# Reading a minibinder's interface with CheW

The target was the chemotaxis protein CheW from Bacillaceae.

Target sequence: MSEAVEQVTKHIVFKLDTEYYGIPVESVGSIERVQKITRVPNTKPYMKGVMNLRGIITPIIDLRKKFGLESIDFDDQTRILIVQLQDMTVGFIVDEANDVIDLGSSTIEPPPEAFNSTHVDYIKGVTKENNRLIVLLDLEKVLHEEEELASNQS

Starting binder sequence: PSLEEYLDAFEERYKSRLNPEAMKALKFILYIQLEDFVDEFEEFVDKNGEEWVKILQEVEKQQ

Every structure and binding outcome here was computed rather than measured.

## Helices 2 and 3 against the target's strands

Step 1 combined I29G and V59Q. The binder's Ile29, in helix 2, had rested on target Met47, and its Val59, in helix 3, on target Thr38, Val50, Asn52 and Ile57. The outcome for predicted binding was a steep decline. No reliable pose emerged, so new contacts could not be read. Glycine removes a hydrophobic side chain and destabilizes helices, while glutamine brings a polar group to a largely nonpolar patch; either could have been responsible.

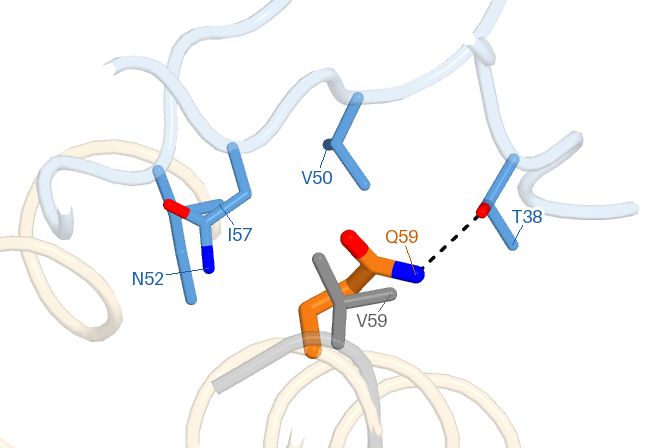
V59Q is shown beside target Thr38, Val50, Asn52 and Ile57, with the old side chain gray, the new one orange and target residues blue. Dashes in these pictures mark polar contacts in a single prediction; the text goes by what most predictions agree on, which may be fewer bonds.

Step 2 made E21N in helix 2, where Glu21 had leaned on target Ile56. The substitution greatly tightened the modelled grip, giving the best design so far. Asn21 hydrogen-bonded to the backbone of target Gly55 and Ile57. Its short amide can both donate and accept hydrogen bonds, which probably suited exposed backbone better than a carboxylate did.

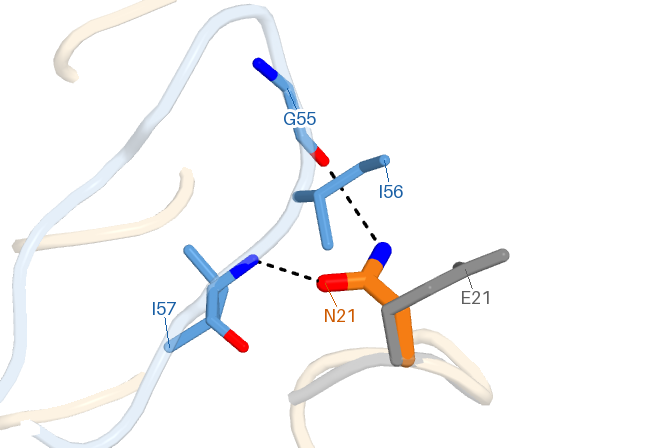
E21N is shown beside target Gly55, Ile56 and Ile57.

Step 3 paired A25L with Q63F. The binder's Ala25, in helix 2, had sat against target Ile57 and Pro59, while its terminal Gln63 grazed target Asn52. This variant was predicted to bind far more weakly than the best design so far. Leu25 additionally reached target Val50 and Thr58, and Phe63 lay on Asn52, but binder Asn21, Ala22 and Phe28 each lost contact with a target residue. The leucine may have wedged helix 2 away, though its effect was not isolated.

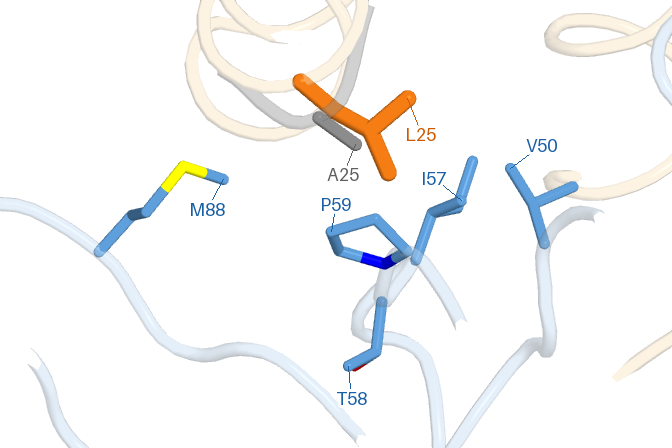
A25L is shown among target Val50, Ile57, Thr58, Pro59 and Met88.

## The binder's tail and the edge of helix 2

Step 4 introduced Q62E in the tail, where Gln62 had brushed target Lys36, Thr38 and Asn52. The result was a decline in predicted binding. Glu62 formed a salt bridge with target Lys36 and a backbone hydrogen bond to Asn52. These favorable-looking contacts did not explain the loss.

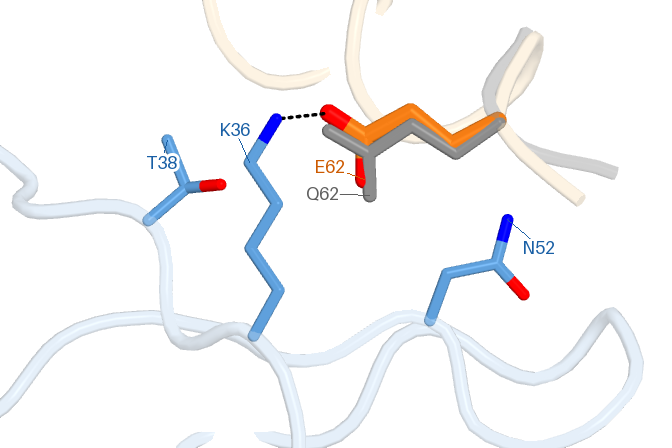
Q62E is shown with target Lys36, Thr38 and Asn52.

Step 5 joined K24H, where the binder's lysine had lain against target Met88, with Q62S at the same lightly engaged tail position. Together they loosened the modelled grip. His24 still met Met88, Ser62 skimmed only target Asn52, and binder Asn21 lost its bond to target Gly55. Since both replacements of Gln62 accompanied declines, glutamine may have been preferable there, although His24 could also have contributed.

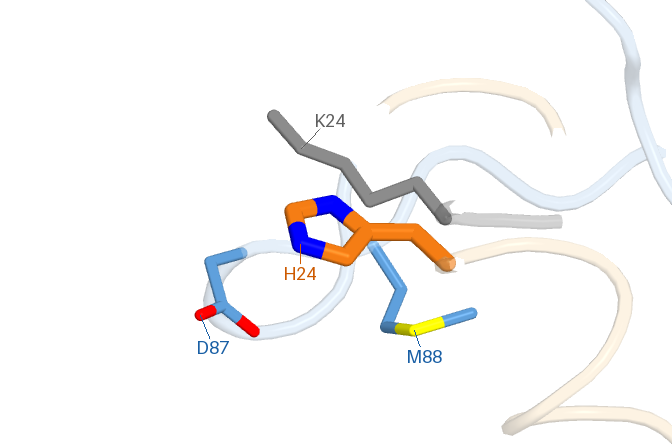
K24H is shown beside target Asp87 and Met88.

## Helix 3 and the loops flanking helix 2

Step 6 made D46E in helix 3, where Asp46 had no lasting contact with the target. The variant was a stronger predicted binder and became the best design so far, keeping E21N. Glu46 also stayed clear of the target, so contacts offered no explanation. Glutamate favors helices more than aspartate does and may have steadied the fold.

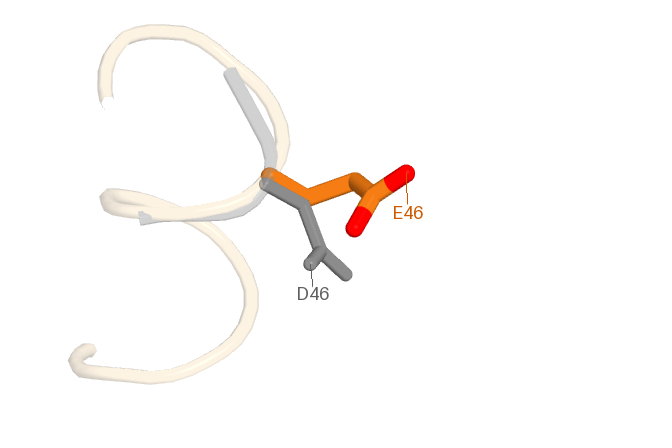
D46E is shown with no target residue near enough to draw.

Step 7 put E35K and F37R into the loop after helix 2. Glu35 had hydrogen-bonded to target His144, while Phe37 had no regular target partner. Predicted binding improved, and both substitutions were carried forward. Lys35 bonded to the backbone of target Glu145, despite lying near the target's like-charged Lys44, and Arg37 remained unengaged. Binder Tyr31 gained a hydrogen bond to His144, and binder Ile32 settled on target Met47. Added positive charge plausibly suited the target's acidic Glu145 to Glu147 stretch, but neither substitution could be credited alone.

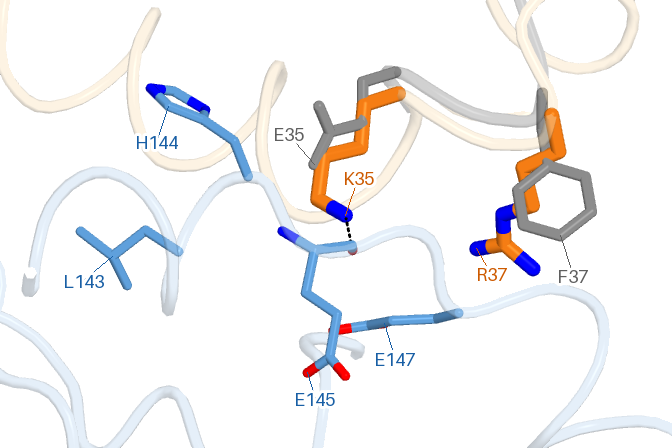
E35K and F37R are shown with target Leu143, His144, Glu145 and Glu147.

Step 8 combined Q33W and K35M. The binder's Gln33, in helix 2, had touched target Thr43 and Lys44 and bonded to the latter's backbone, as its Lys35 had to the backbone of target Glu145. Adding the pair sharply loosened the predicted grip. Trp33 kept Thr43 but bonded instead to the backbone of target Asn42, and Met35 rested on target His144. The hydrophobic replacements probably failed to compensate for the original hydrogen bonds and the lost charge.

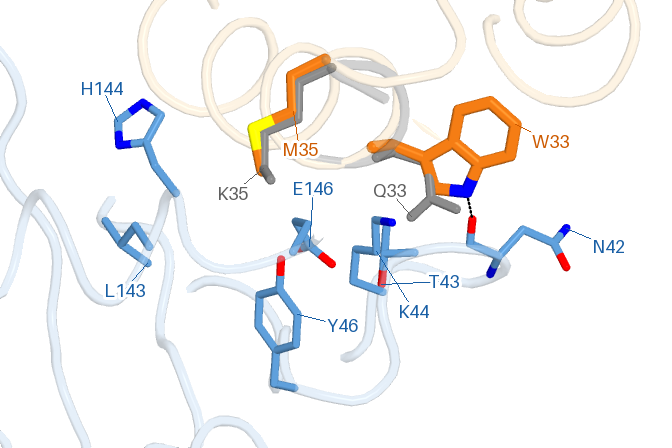
Q33W and K35M are shown with target residues including Asn42, Thr43, Lys44 and His144.

Step 9 made N19S in the loop before helix 2, where Asn19 had no persistent target contact. Predicted binding was comparable, and the best design so far stood. Ser19 was equally detached, which probably explained the tolerance, although binder Val59 lost touch with target Ile57.

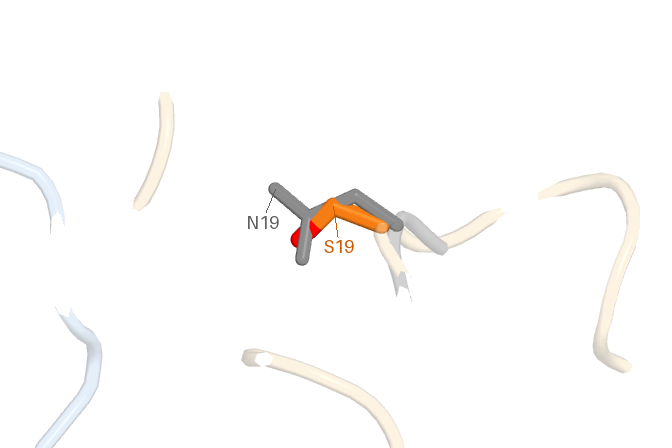
N19S is shown without target residues, none being close enough.

## Helix 3 and its neighbors along the target's loop and strands

Step 10 tried V59H alone. The binder's Val59 had nestled among target Thr38, Val50, Asn52 and Ile57, with its backbone bonded to Asn52. The outcome was a drop in computed binding. His59 gained a hydrogen bond to Thr38 and kept Val50 and Ile57, but both it and binder Gln62 lost their backbone bonds to Asn52. A compact valine likely let the end of the helix seat better.

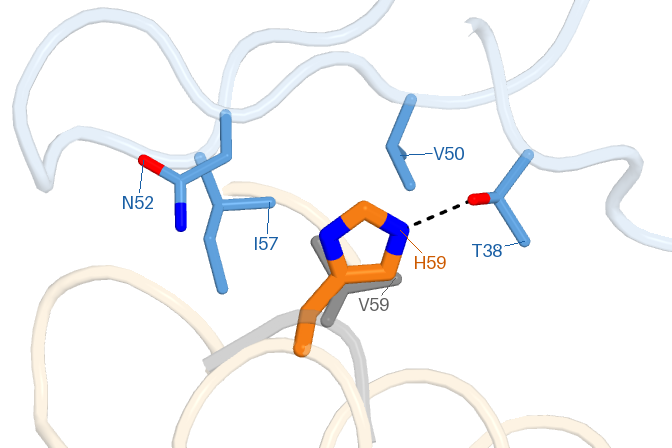
V59H is shown among target Thr38, Val50, Asn52 and Ile57.

Step 11 paired A22S in helix 2 with L56Y in helix 3. Both original residues had grazed target Ile57, and Leu56 also target Val40 and Val50. The pair weakened the modelled hold. Ser22 remained marginal, Tyr56 pressed on Val50 and Ile57, and binder Lys35 lost its bond to target Glu145. Tyrosine's bulk may have shifted the binder, or serine may have destabilized its helix.

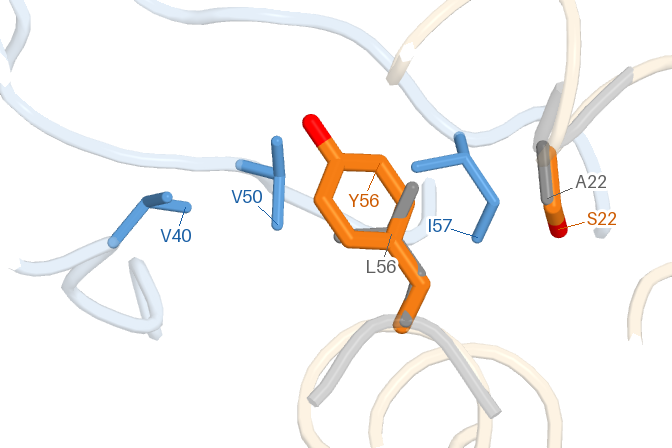
A22S and L56Y are shown with target Val40, Val50 and Ile57.

Step 12 made N48Y in helix 3, where Asn48 had touched and hydrogen-bonded to target Asn42. The variant was expected to bind about as well as the best design so far and was not kept. Tyr48 lay against Asn42 without the bond, while binder Gln33 gained one to that residue's backbone, perhaps offsetting the loss.

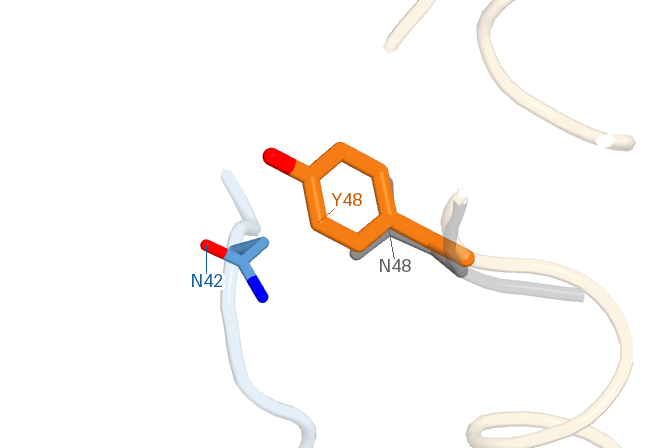
N48Y is shown beside target Asn42.

Step 13 combined Q33H and V59Y, replacing the glutamine that held target Thr43 and Lys44 and the valine seated by target Val50, Asn52 and Ile57. Predicted binding fell steeply. His33 retained only Thr43. Tyr59 extended to target Met51 and bonded to the backbone of Asn52, while binder Gln62 lost its bond to Asn52. Crowding at position 59 and loss of the Lys44 bond were both plausible causes, consistent with earlier steps.

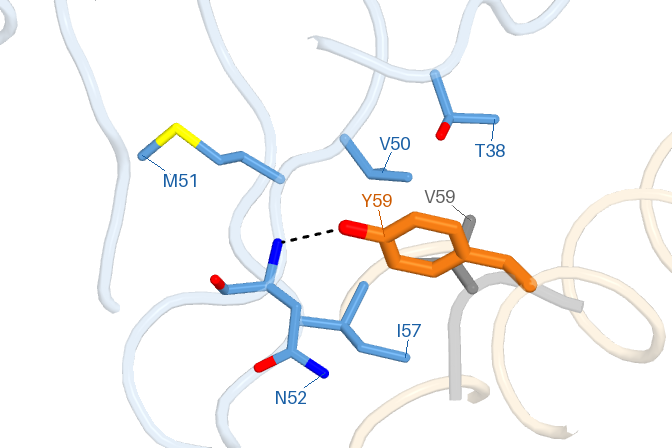
V59Y is shown among target Thr38, Val50, Met51, Asn52 and Ile57.

## Helix 2 and the target's C-terminal region

Step 14 brought together A25Y and D36K. The binder's Ala25 had fitted against target Ile57 and Pro59, and its loop residue Asp36 had lain near the similarly charged target Glu146. These substitutions greatly loosened the predicted grip. The new lysine touched Glu146 and Tyr25 spread onto target Val40 and Val50, but binder Phe28 left target Val90, and binder Tyr31 and Lys35 lost their hydrogen bonds. As in step 3, bulk at position 25 probably displaced the helix, though a second substitution again clouded the cause.

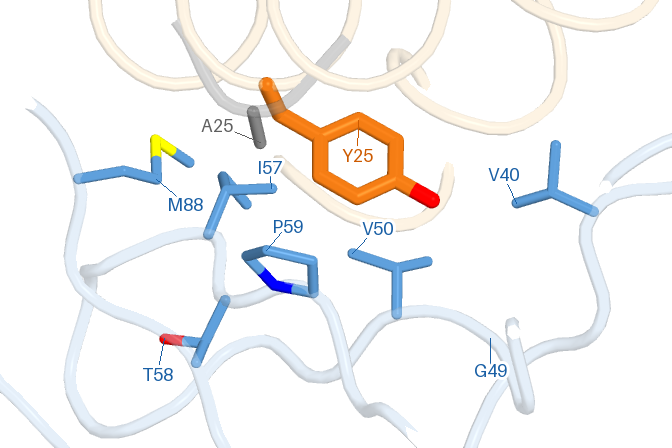
A25Y is shown with target residues including Val40, Val50, Ile57 and Pro59.

Step 15 made Y31T in helix 2, where Tyr31 had rested on and hydrogen-bonded to target His144. The variant was a comparable predicted binder and was not adopted. Thr31 made no lasting target contact, and binder Lys35 lost its bond to target Glu145, suggesting that these interactions contributed little.

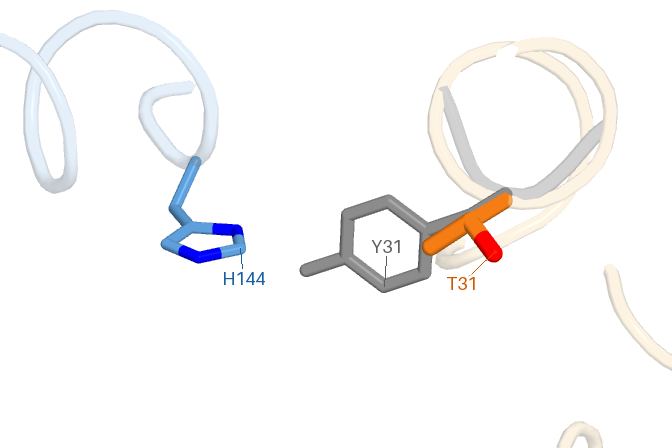
Y31T is shown beside target His144.

Step 16 tried Y31H, again replacing the tyrosine that met target His144. The outcome was essentially no change in predicted binding, and tyrosine stayed. His31 did not engage the target, and binder Lys35 switched its bond from the backbone of target Glu145 to that of Leu143. This edge of the interface appeared adaptable.

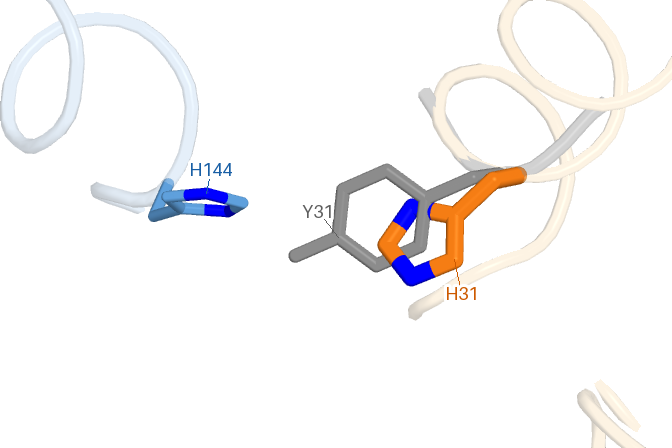
Y31H is shown beside target His144.

## The whole interface

The best design overall carried E21N, E35K, F37R and D46E, and was predicted to bind far better than the start.

Final binder sequence: PSLEEYLDAFEERYKSRLNPNAMKALKFILYIQLKDRVDEFEEFVEKNGEEWVKILQEVEKQQ

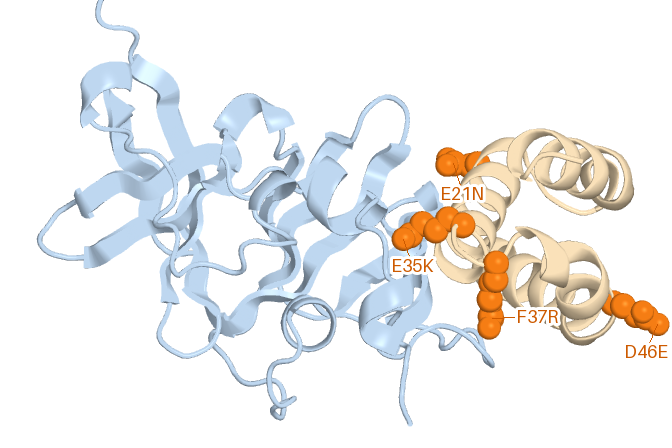
The final complex is shown with the target pale blue, the binder pale orange and side chains that differ from the start as orange spheres.

The predictions favored a closely fitted hydrophobic center. Binder Phe28 covered target Pro59, Met88, Val90 and Leu143, binder Ile29 and Ile32 met target Met47, and binder Trp52 and Ile55 lay along the target loop around Pro41. Small nonpolar side chains seemed to suit binder positions 25 and 59: every variant replacing Ala25 or Val59 fared worse, although only V59H was tested alone.

Around that center, the predictions favored amides near target backbone, with binder Gln33 at target Lys44 and binder Asn21 beside target Ile56. Asn21 gave the clearest gain, though its hydrogen bonds did not persist in the final model. Binder Lys35 with Arg37, Glu46 and Gln62 were also preferred, while positions 19, 31 and 48 tolerated the substitutions tried. The models argued against bulk at positions 25 and 59 and, less certainly, rings at 33 and 56 or glycine at 29. Extra contacts alone were a poor guide to better predicted binding.